# Shaping a nanobody against lipoprotein YghG

The site on Escherichia coli lipoprotein YghG posed a mixed chemical problem: a binder had to cover a small hydrophobic patch on a sheet while satisfying the polar side chains and backbone groups around it. Every structure described here, and every gain, loss or tie, was computed rather than measured.

Target sequence: CASHNENASLLAKKQAQNISQNLPIKSAGYTLVLAQSSGTTVKMTIISEAGTQTTQTPDAFLTSYQRQMCADPTVKLMITEGINYSITINDTRTGNQYQRKLDRTTCGIVKA

Starting nanobody: EVQLLESGGGLVQPGGSLRLSCAASGFTSSRSFESWVRQAPGKGPEWVSGILSNGGDTYYADSVKGRFTISRDNSKNTLYLQMNSLRAEDTAVYYCAKEEIDPDTGESKDYRGQGTLVTVSS

Structure prediction before any mutation:
């Protein structure tokens, strides 16, 4: 078999491709516009919607989104296999960029 | 040897216009998100505008919407930012940034150039 890291890199690529097929995805005033892989990382790019339709700051949205993703069975499986997610929000209201990494540590996933 | 090179900055009066260019080389991905980010003296970076490399979808920070236009010329692999109705608060070093998969390593990386200075002053 291929090494665990090689398998994780293939899974990250497939995961990014699967996500990309459904883009753009809008939720709560944020739009996911791009997903790519980098080694074992799935990189996700999010743009905030214009206006005031959301009640969450980008940091609050990322915290909620992290909670949702870390609870998702597919994401749990990917992280267990060695994938991590790097999420960037470009906030159109302020121009600020916000970043969050999801991995075993930040999702609270422990593999014995 | 992926490279981004910004140009077109300069000194301009309020209300004036400038067009920034970002020449890209060494990139092979057919899909990426390309951005302009600016940094004023003493402040953190501010994302200004973005475009998907397919040239269809464009995005703007509220502070520049209606005044700035992002575009690409795919034949020249060049990203542009047309800046109109410039204001003093637009003074900053402007960087282009590109999300790309490195063809040698398979890594998805954010690349940016050295920047070009825009000064808006009366």
């Amino acid at each position: 078999c291929a090494s665990h890291n090689e398998n994780a890199s293939l899974l990250a690529k497939k995961q990014a491709q699967n996500i990309s097929q459904n883009l753009p995805i809008k939720s709560a005033g944020y739009t996911l516009v791009l997903a790519q892989s980098s080694g074992t990382t799935v990189k996700m790019t999010i743009i905030s919607e214009a206006g005031t339709q959301t009640t969450q700051t980008p940091d609050a949205f990322l915290t909620s989104y992290q909670r949702q993703m870390c609870a998702d069975p597919t994401v749990k499986l990917m992280i267990t296999e060695g994938i991590n997610y790097s999420i960037t929000i470009n906030d159109t209201r302020t121009g600020n960029q916000y970043q969050r990494k999801l991995d075993r540590t930040t999702c609270g996933i422990v593999k014995a | 040897e992926v490279q981004l090179l910004e140009s077109g900055g300069g000194l301009v009066q309020p209300g004036g216009s400038l067009r920034l260019s970002c020449a890209a080389s060494g990139f092979t991905s057919s899909r990426s998100f390309e951005s302009w980010v600016r940094q004023a003296p003493g402040k953190g970076p501010e994302w200004v505008s973005g475009i998907l490399s397919n040239g269809g979808d464009t995005y703007y920070a509220d502070s520049v919407k209606g005044r700035f236009t992002i575009s690409r010329d795919n034949s020249k692999n060049t990203l542009y930012l047309q800046m109109n109705s410039l204001r003093a608060e637009d003074t900053a070093v402007y960087y282009c940034a590109k999300e790309e998969i490195d063809p040698d390593t398979g890594e998805s990386k954010d690349y940016r150039g050295q920047g070009t200075l825009v000064t808006v002053s009366s």

Numbering ran sequentially along each chain, without an antibody scheme. Initially, binder F33, W47 and Y59 surrounded target I47, while the third binding loop, CDR3, reached target S38, G39, K43 and T45. A script chose the mutations, and each candidate was built on and compared with the current lead.

## The hydrophobic patch and its polar rim

The first candidate, Y59T+E100Q+E107Y, replaced a tyrosine lying against target V33 and I47, and two glutamates with little or no contact. These mutations rendered the modelled binder far less sticky toward the target. No reliable pose emerged, possibly because threonine covered too little of the patch.

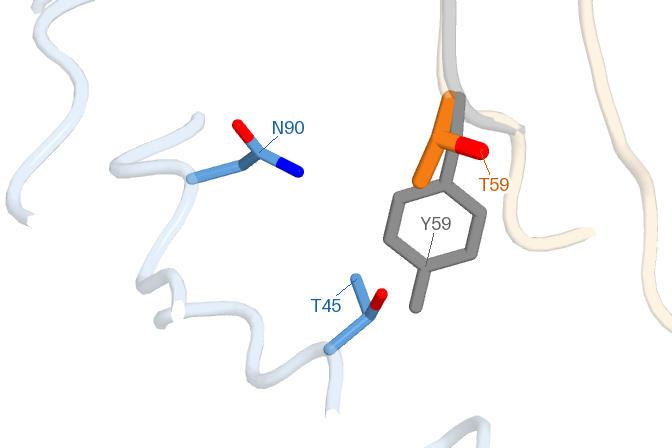
Y59T near target T45 and N90, with the old side chain gray, the new one orange and target residues blue. The close-ups each come from a single predicted structure, whose polar contacts are dashed; the discussion ignores those that don't recur across predictions.

Y59V+G106Y+S108L changed the same tyrosine and two residues whose backbones bonded to target G39 and S38. This variant was predicted to bind far less tightly than the current lead. Its placement was uncertain, but the shared loss of Y59 suggested that the ring mattered.

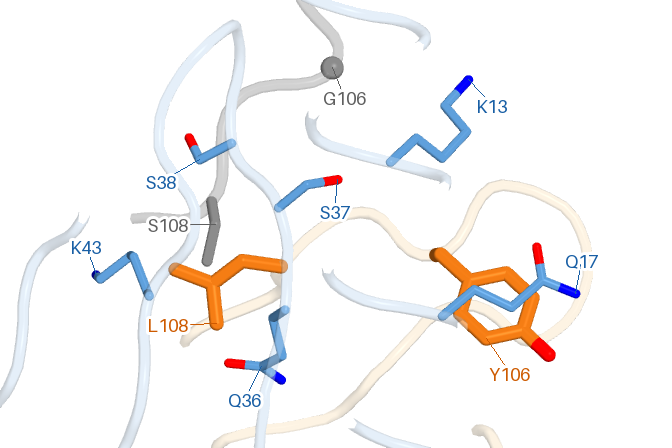
S108L+G106Y with target K13, Q17, Q36, S37, S38 and K43.

S32V+E100Q+S108N altered a serine grazing target L34 and Q36, a glutamate without steady contact, and the serine bonded to target S38. In predicted binding, it was inferior to the current lead. Without a dependable pose, the cause remained unclear.

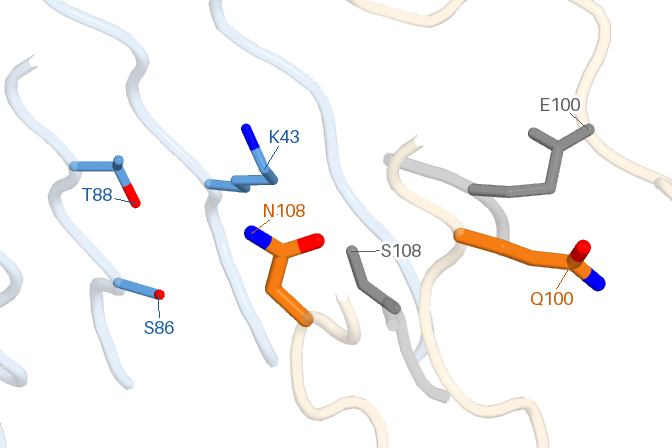
S108N+E100Q with target K43, S86 and T88.

In L52F+E99T, the old leucine had brushed target V33, while the glutamate had met target K43 and hydrogen-bonded to T45. What the pair produced was weaker computed binding, so the starting design remained the lead. The pose was unresolved; threonine may have been too short to replace glutamate.

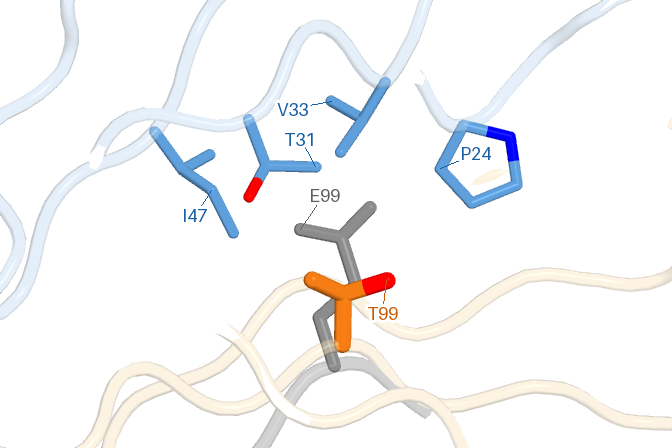
E99T with target P24, T31, V33 and I47.

## The loops beside the target helix

I101V+P103L changed an isoleucine skimming target Q36 and S37 and a proline with no steady partner. It made the modelled binder far stickier and became the current lead. The pose shifted: L103 lay against target S20 and Q21 and bonded through its backbone to target Q17 and Q21. Binder R31 exchanged its bond to target Q36 for bonds to the target backbone at S20 and L23. Removing proline frees a backbone NH and loosens a loop, which may have helped, although neither mutation was tested alone.

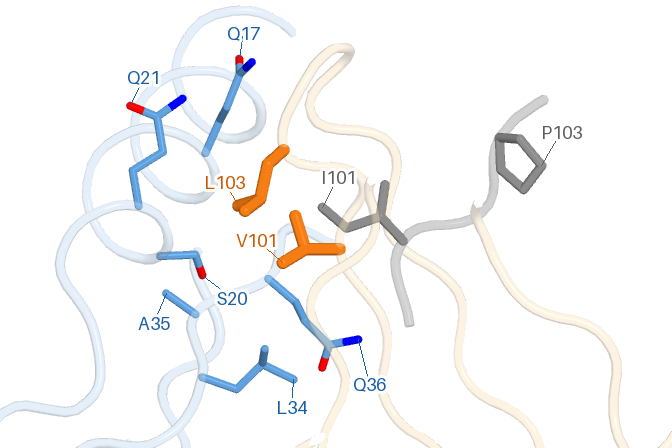
I101V+P103L with target Q17, S20, Q21, L34, A35 and Q36.

R31V+G106D removed that arginine, which also touched target L34, and a glycine grazing target K13, Q17 and S37. The variant was expected to bind far less tightly than the current lead. D106 formed a salt bridge with target K13, but V31 only bonded through its backbone to target Q36, and the shifted pose lost some hydrophobic packing. The arginine may have held the binder in register.

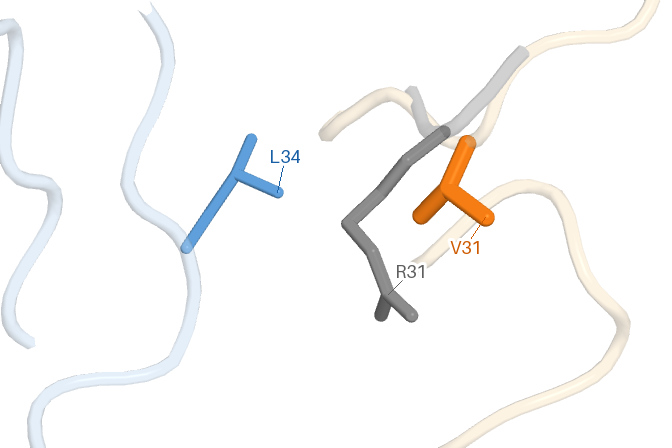
R31V beside target L34.

Y59N+D104L replaced the tyrosine, now against target V33, I47 and E49, and an aspartate whose backbone bonded to target Q17. For predicted binding, it was far inferior to the current lead. No trustworthy pose remained, consistent with the earlier Y59 replacements.

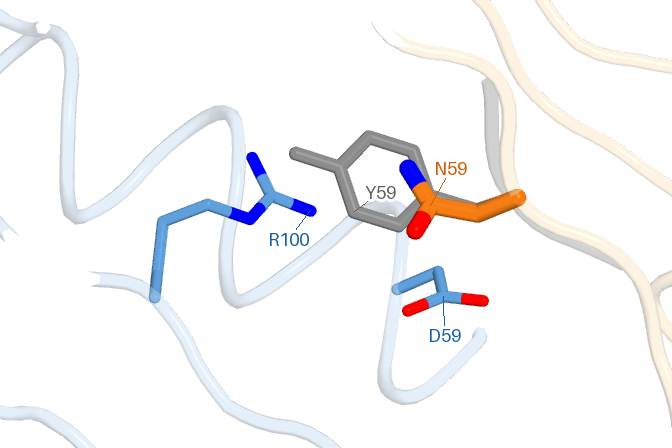
Y59N with target D59 and R100.

R31F+E99S+S108K changed the arginine bonded to target S20 and L23, the glutamate bonded to target T45, and a serine contacting target Q36 and S37. The result was much weaker computed binding. The model settled on no clear arrangement, perhaps because several side-chain hydrogen bonds were disturbed together.

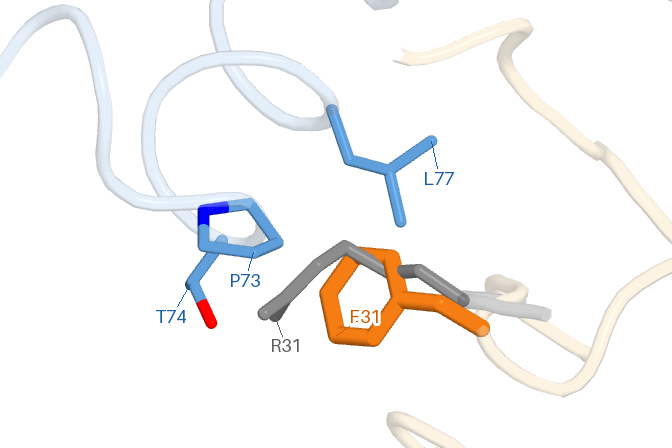
R31F with target P73, T74 and L77.

## CDR3 along the target strand

D104R+S108G+K109G altered residues hydrogen-bonded to target Q17, S37 and Q36, respectively. It rendered the modelled binder stickier and was carried forward as the current lead. All three positions bonded to those partners through their backbones, and binder G106 gained a backbone bond to target S37, although binder L103 lost its contacts with target S20 and Q21. The glycines plausibly let the loop fit the strand more closely.

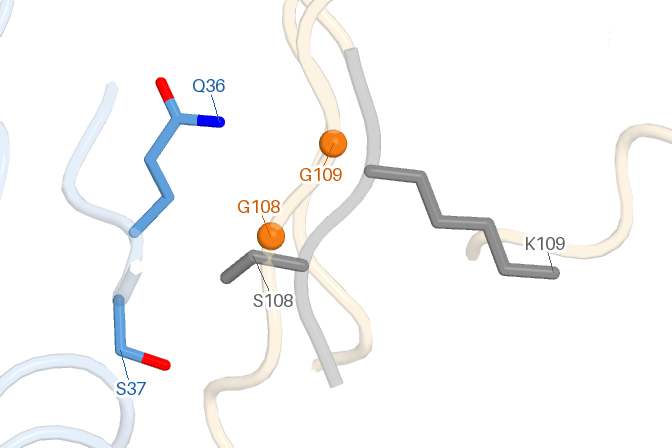
S108G+K109G beside target Q36 and S37.

V101T+R104D changed a valine resting on target Q36 and the arginine bonded to target Q17. This variant was predicted to bind about as tightly as the current lead and was not kept. T101 added a bond to the backbone of target A35, while D104 retained the bond to target Q17. That bond used the binder's backbone, which probably explained the tolerance of charge reversal.

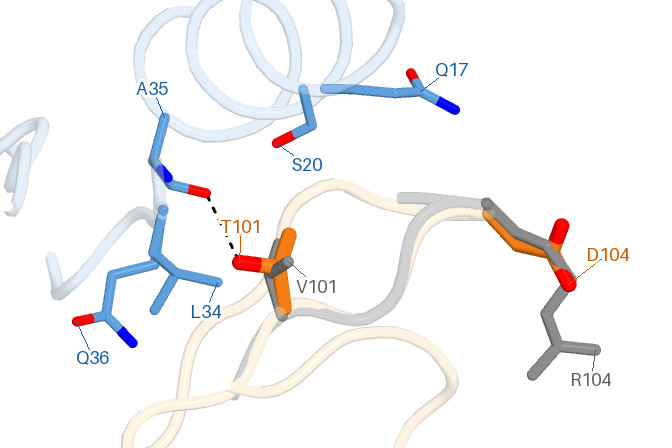
V101T+R104D with target Q17, S20, L34, A35 and Q36.

## The sheet face and the surrounding loops

F33V+G108S+D110L replaced a ring against target V33 and I47, a glycine bonded to target S37, and an aspartate engaging target Q36 and K43. In computed binding, it was slightly inferior to the current lead. The new valine touched target V33 and L34, and S108 still bonded to target S37. L110 could not keep the salt bridge to target K43, one possible cost.

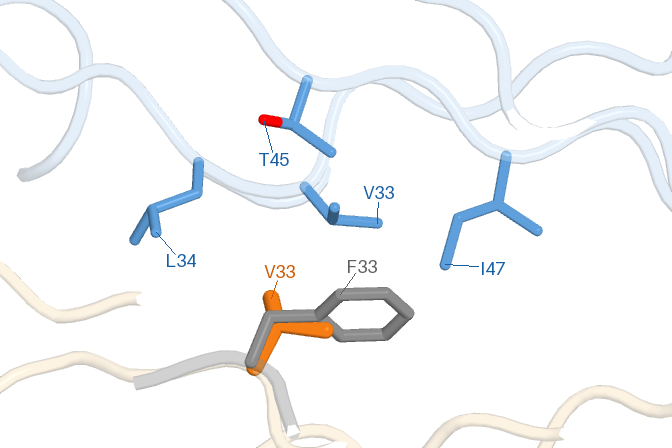
Binder F33V with target V33, L34, T45 and I47.

R31Y+G108S exchanged the arginine bonded to target S20 and L23, along with the same glycine. What it produced was weaker predicted binding. Y31 lay against target L23 and L34 and bonded to the backbone of target V33, but binder W47 lost its hold on target N90 and G95. The local gains apparently did not repay that distant loss.

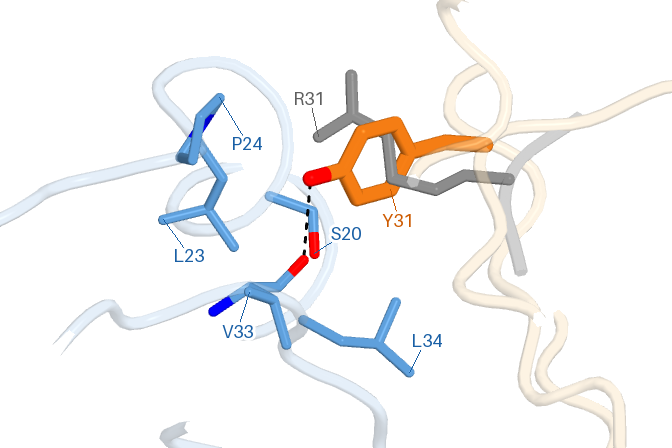
R31Y with target S20, L23, P24, V33 and L34.

E99Q+R104N changed residues bonded to target T45 and Q17. It left the modelled binder about as sticky as before, and the current lead stood. Both bonds survived, and Q99 also reached target L34 and Q36. Length and hydrogen bonding therefore seemed more important than charge at binder position 99.

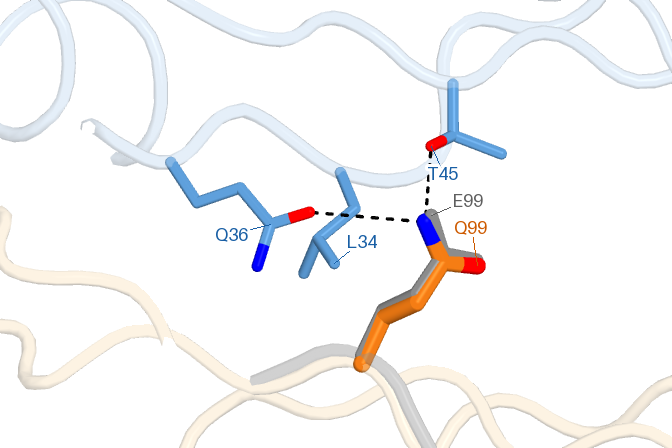
E99Q with target L34, Q36 and T45.

F33I+G106Y+G109Q altered the ring on target V33 and I47 and glycines bonded to target S37 and Q36. The variant was expected to bind less tightly than the current lead. Y106 added packing against target A16, Q17 and S20, but I33 touched only target I47, and Q109 lost the backbone bond to target Q36. Binder position 109 may have needed glycine's flexibility in this version of the loop.

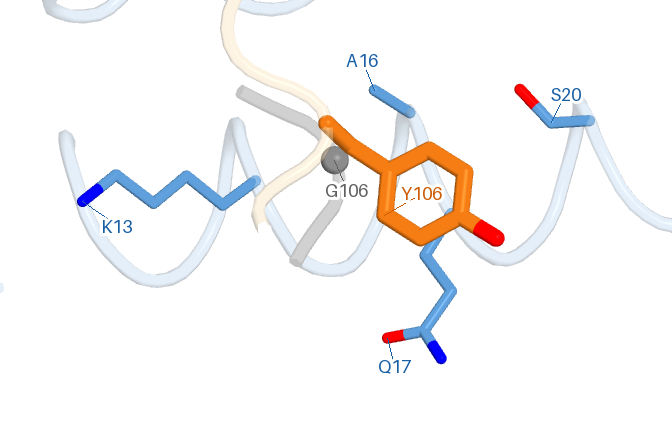
G106Y with target K13, A16, Q17 and S20.

E100L+L103T+G106Y changed residues whose backbones bonded to target Q36, Q17 and S37, respectively. Its predicted binding was on par with the current lead, which was retained. Y106 again lay along the helix, while the bonds from binder positions 100, 103 and 104 disappeared. Gains and losses may have cancelled.

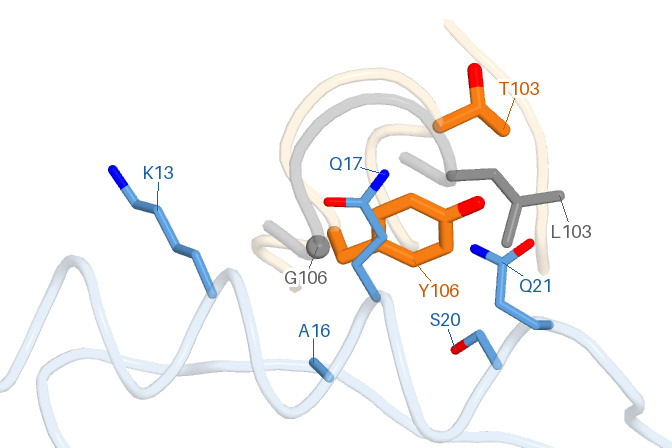
G106Y+L103T with target K13, A16, Q17, S20 and Q21.

F33L+L52I+G55S replaced the ring on target V33 and I47, a leucine against target P24 and V33, and a glycine without steady contact. It produced slightly tighter computed binding and became the current lead. L33 kept target I47, I52 kept target V33, and S55 found no steady partner. These contacts did not explain the small gain.

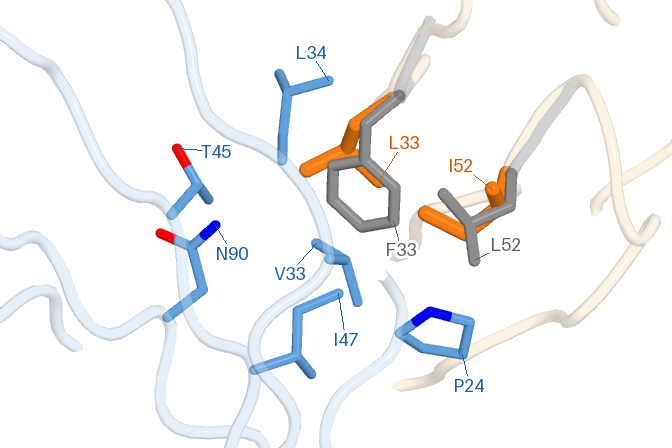
F33L+L52I with target P24, V33, L34, T45, I47 and N90.

R31I+G106Y+G108Y removed the arginine, now touching target L34 and bonded to the backbone of target V33, and two glycines bonded to target S37. It rendered the modelled binder far less sticky. No credible pose was found; losing the arginine or crowding the strand could have been responsible.

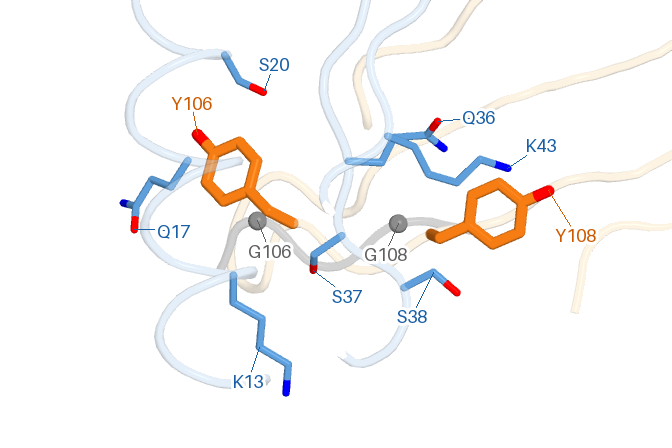
G106Y+G108Y with target K13, Q17, S20, Q36, S37, S38 and K43.

## The whole interface

The best design carried F33L+L52I+G55S+I101V+P103L+D104R+S108G+K109G. It had a confidently modelled interface and was predicted to bind far better than the starting nanobody.

Final sequence: EVQLLESGGGLVQPGGSLRLSCAASGFTSSRSLESWVRQAPGKGPEWVSGIISNSGDTYYADSVKGRFTISRDNSKNTLYLQMNSLRAEDTAVYYCAKEEVDLRTGEGGDYRGQGTLVTVSS

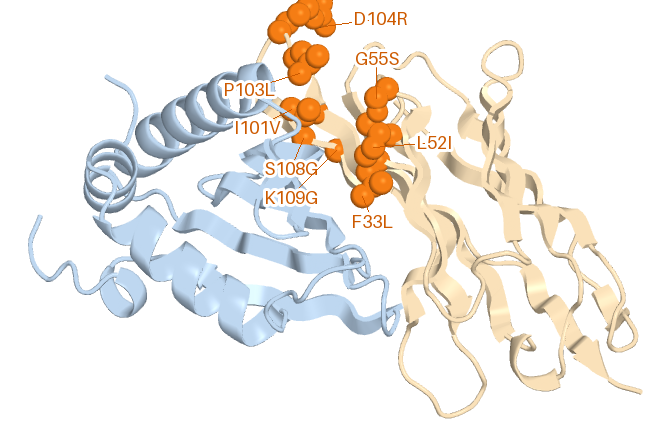
The final complex, with the target pale blue, the binder pale orange and side chains that differ from the start as orange spheres.

The predictions favored a binder that covered target I47 and V33 with aromatic W47 and Y59 and hydrophobic residues at 33 and 52, while the backbones of binder W47 and D62 held target G95 and T92. They favored arginine at binder position 31 and a long polar side chain at 99. CDR3 did best with valine or threonine at 101, no proline at 103, and glycines at 108 and 109, its backbone bonding to target Q17, Q36 and S37. Binder E107 and D110 supplied negative charges opposite target K13 and K43, whereas position 104 tolerated either charge.

The changes to avoid were replacing binder Y59 with smaller residues, exchanging R31 for hydrophobic or aromatic ones, and adding bulk at 108. Each always accompanied weaker predicted binding, although always alongside other mutations, so their individual roles remained inferences.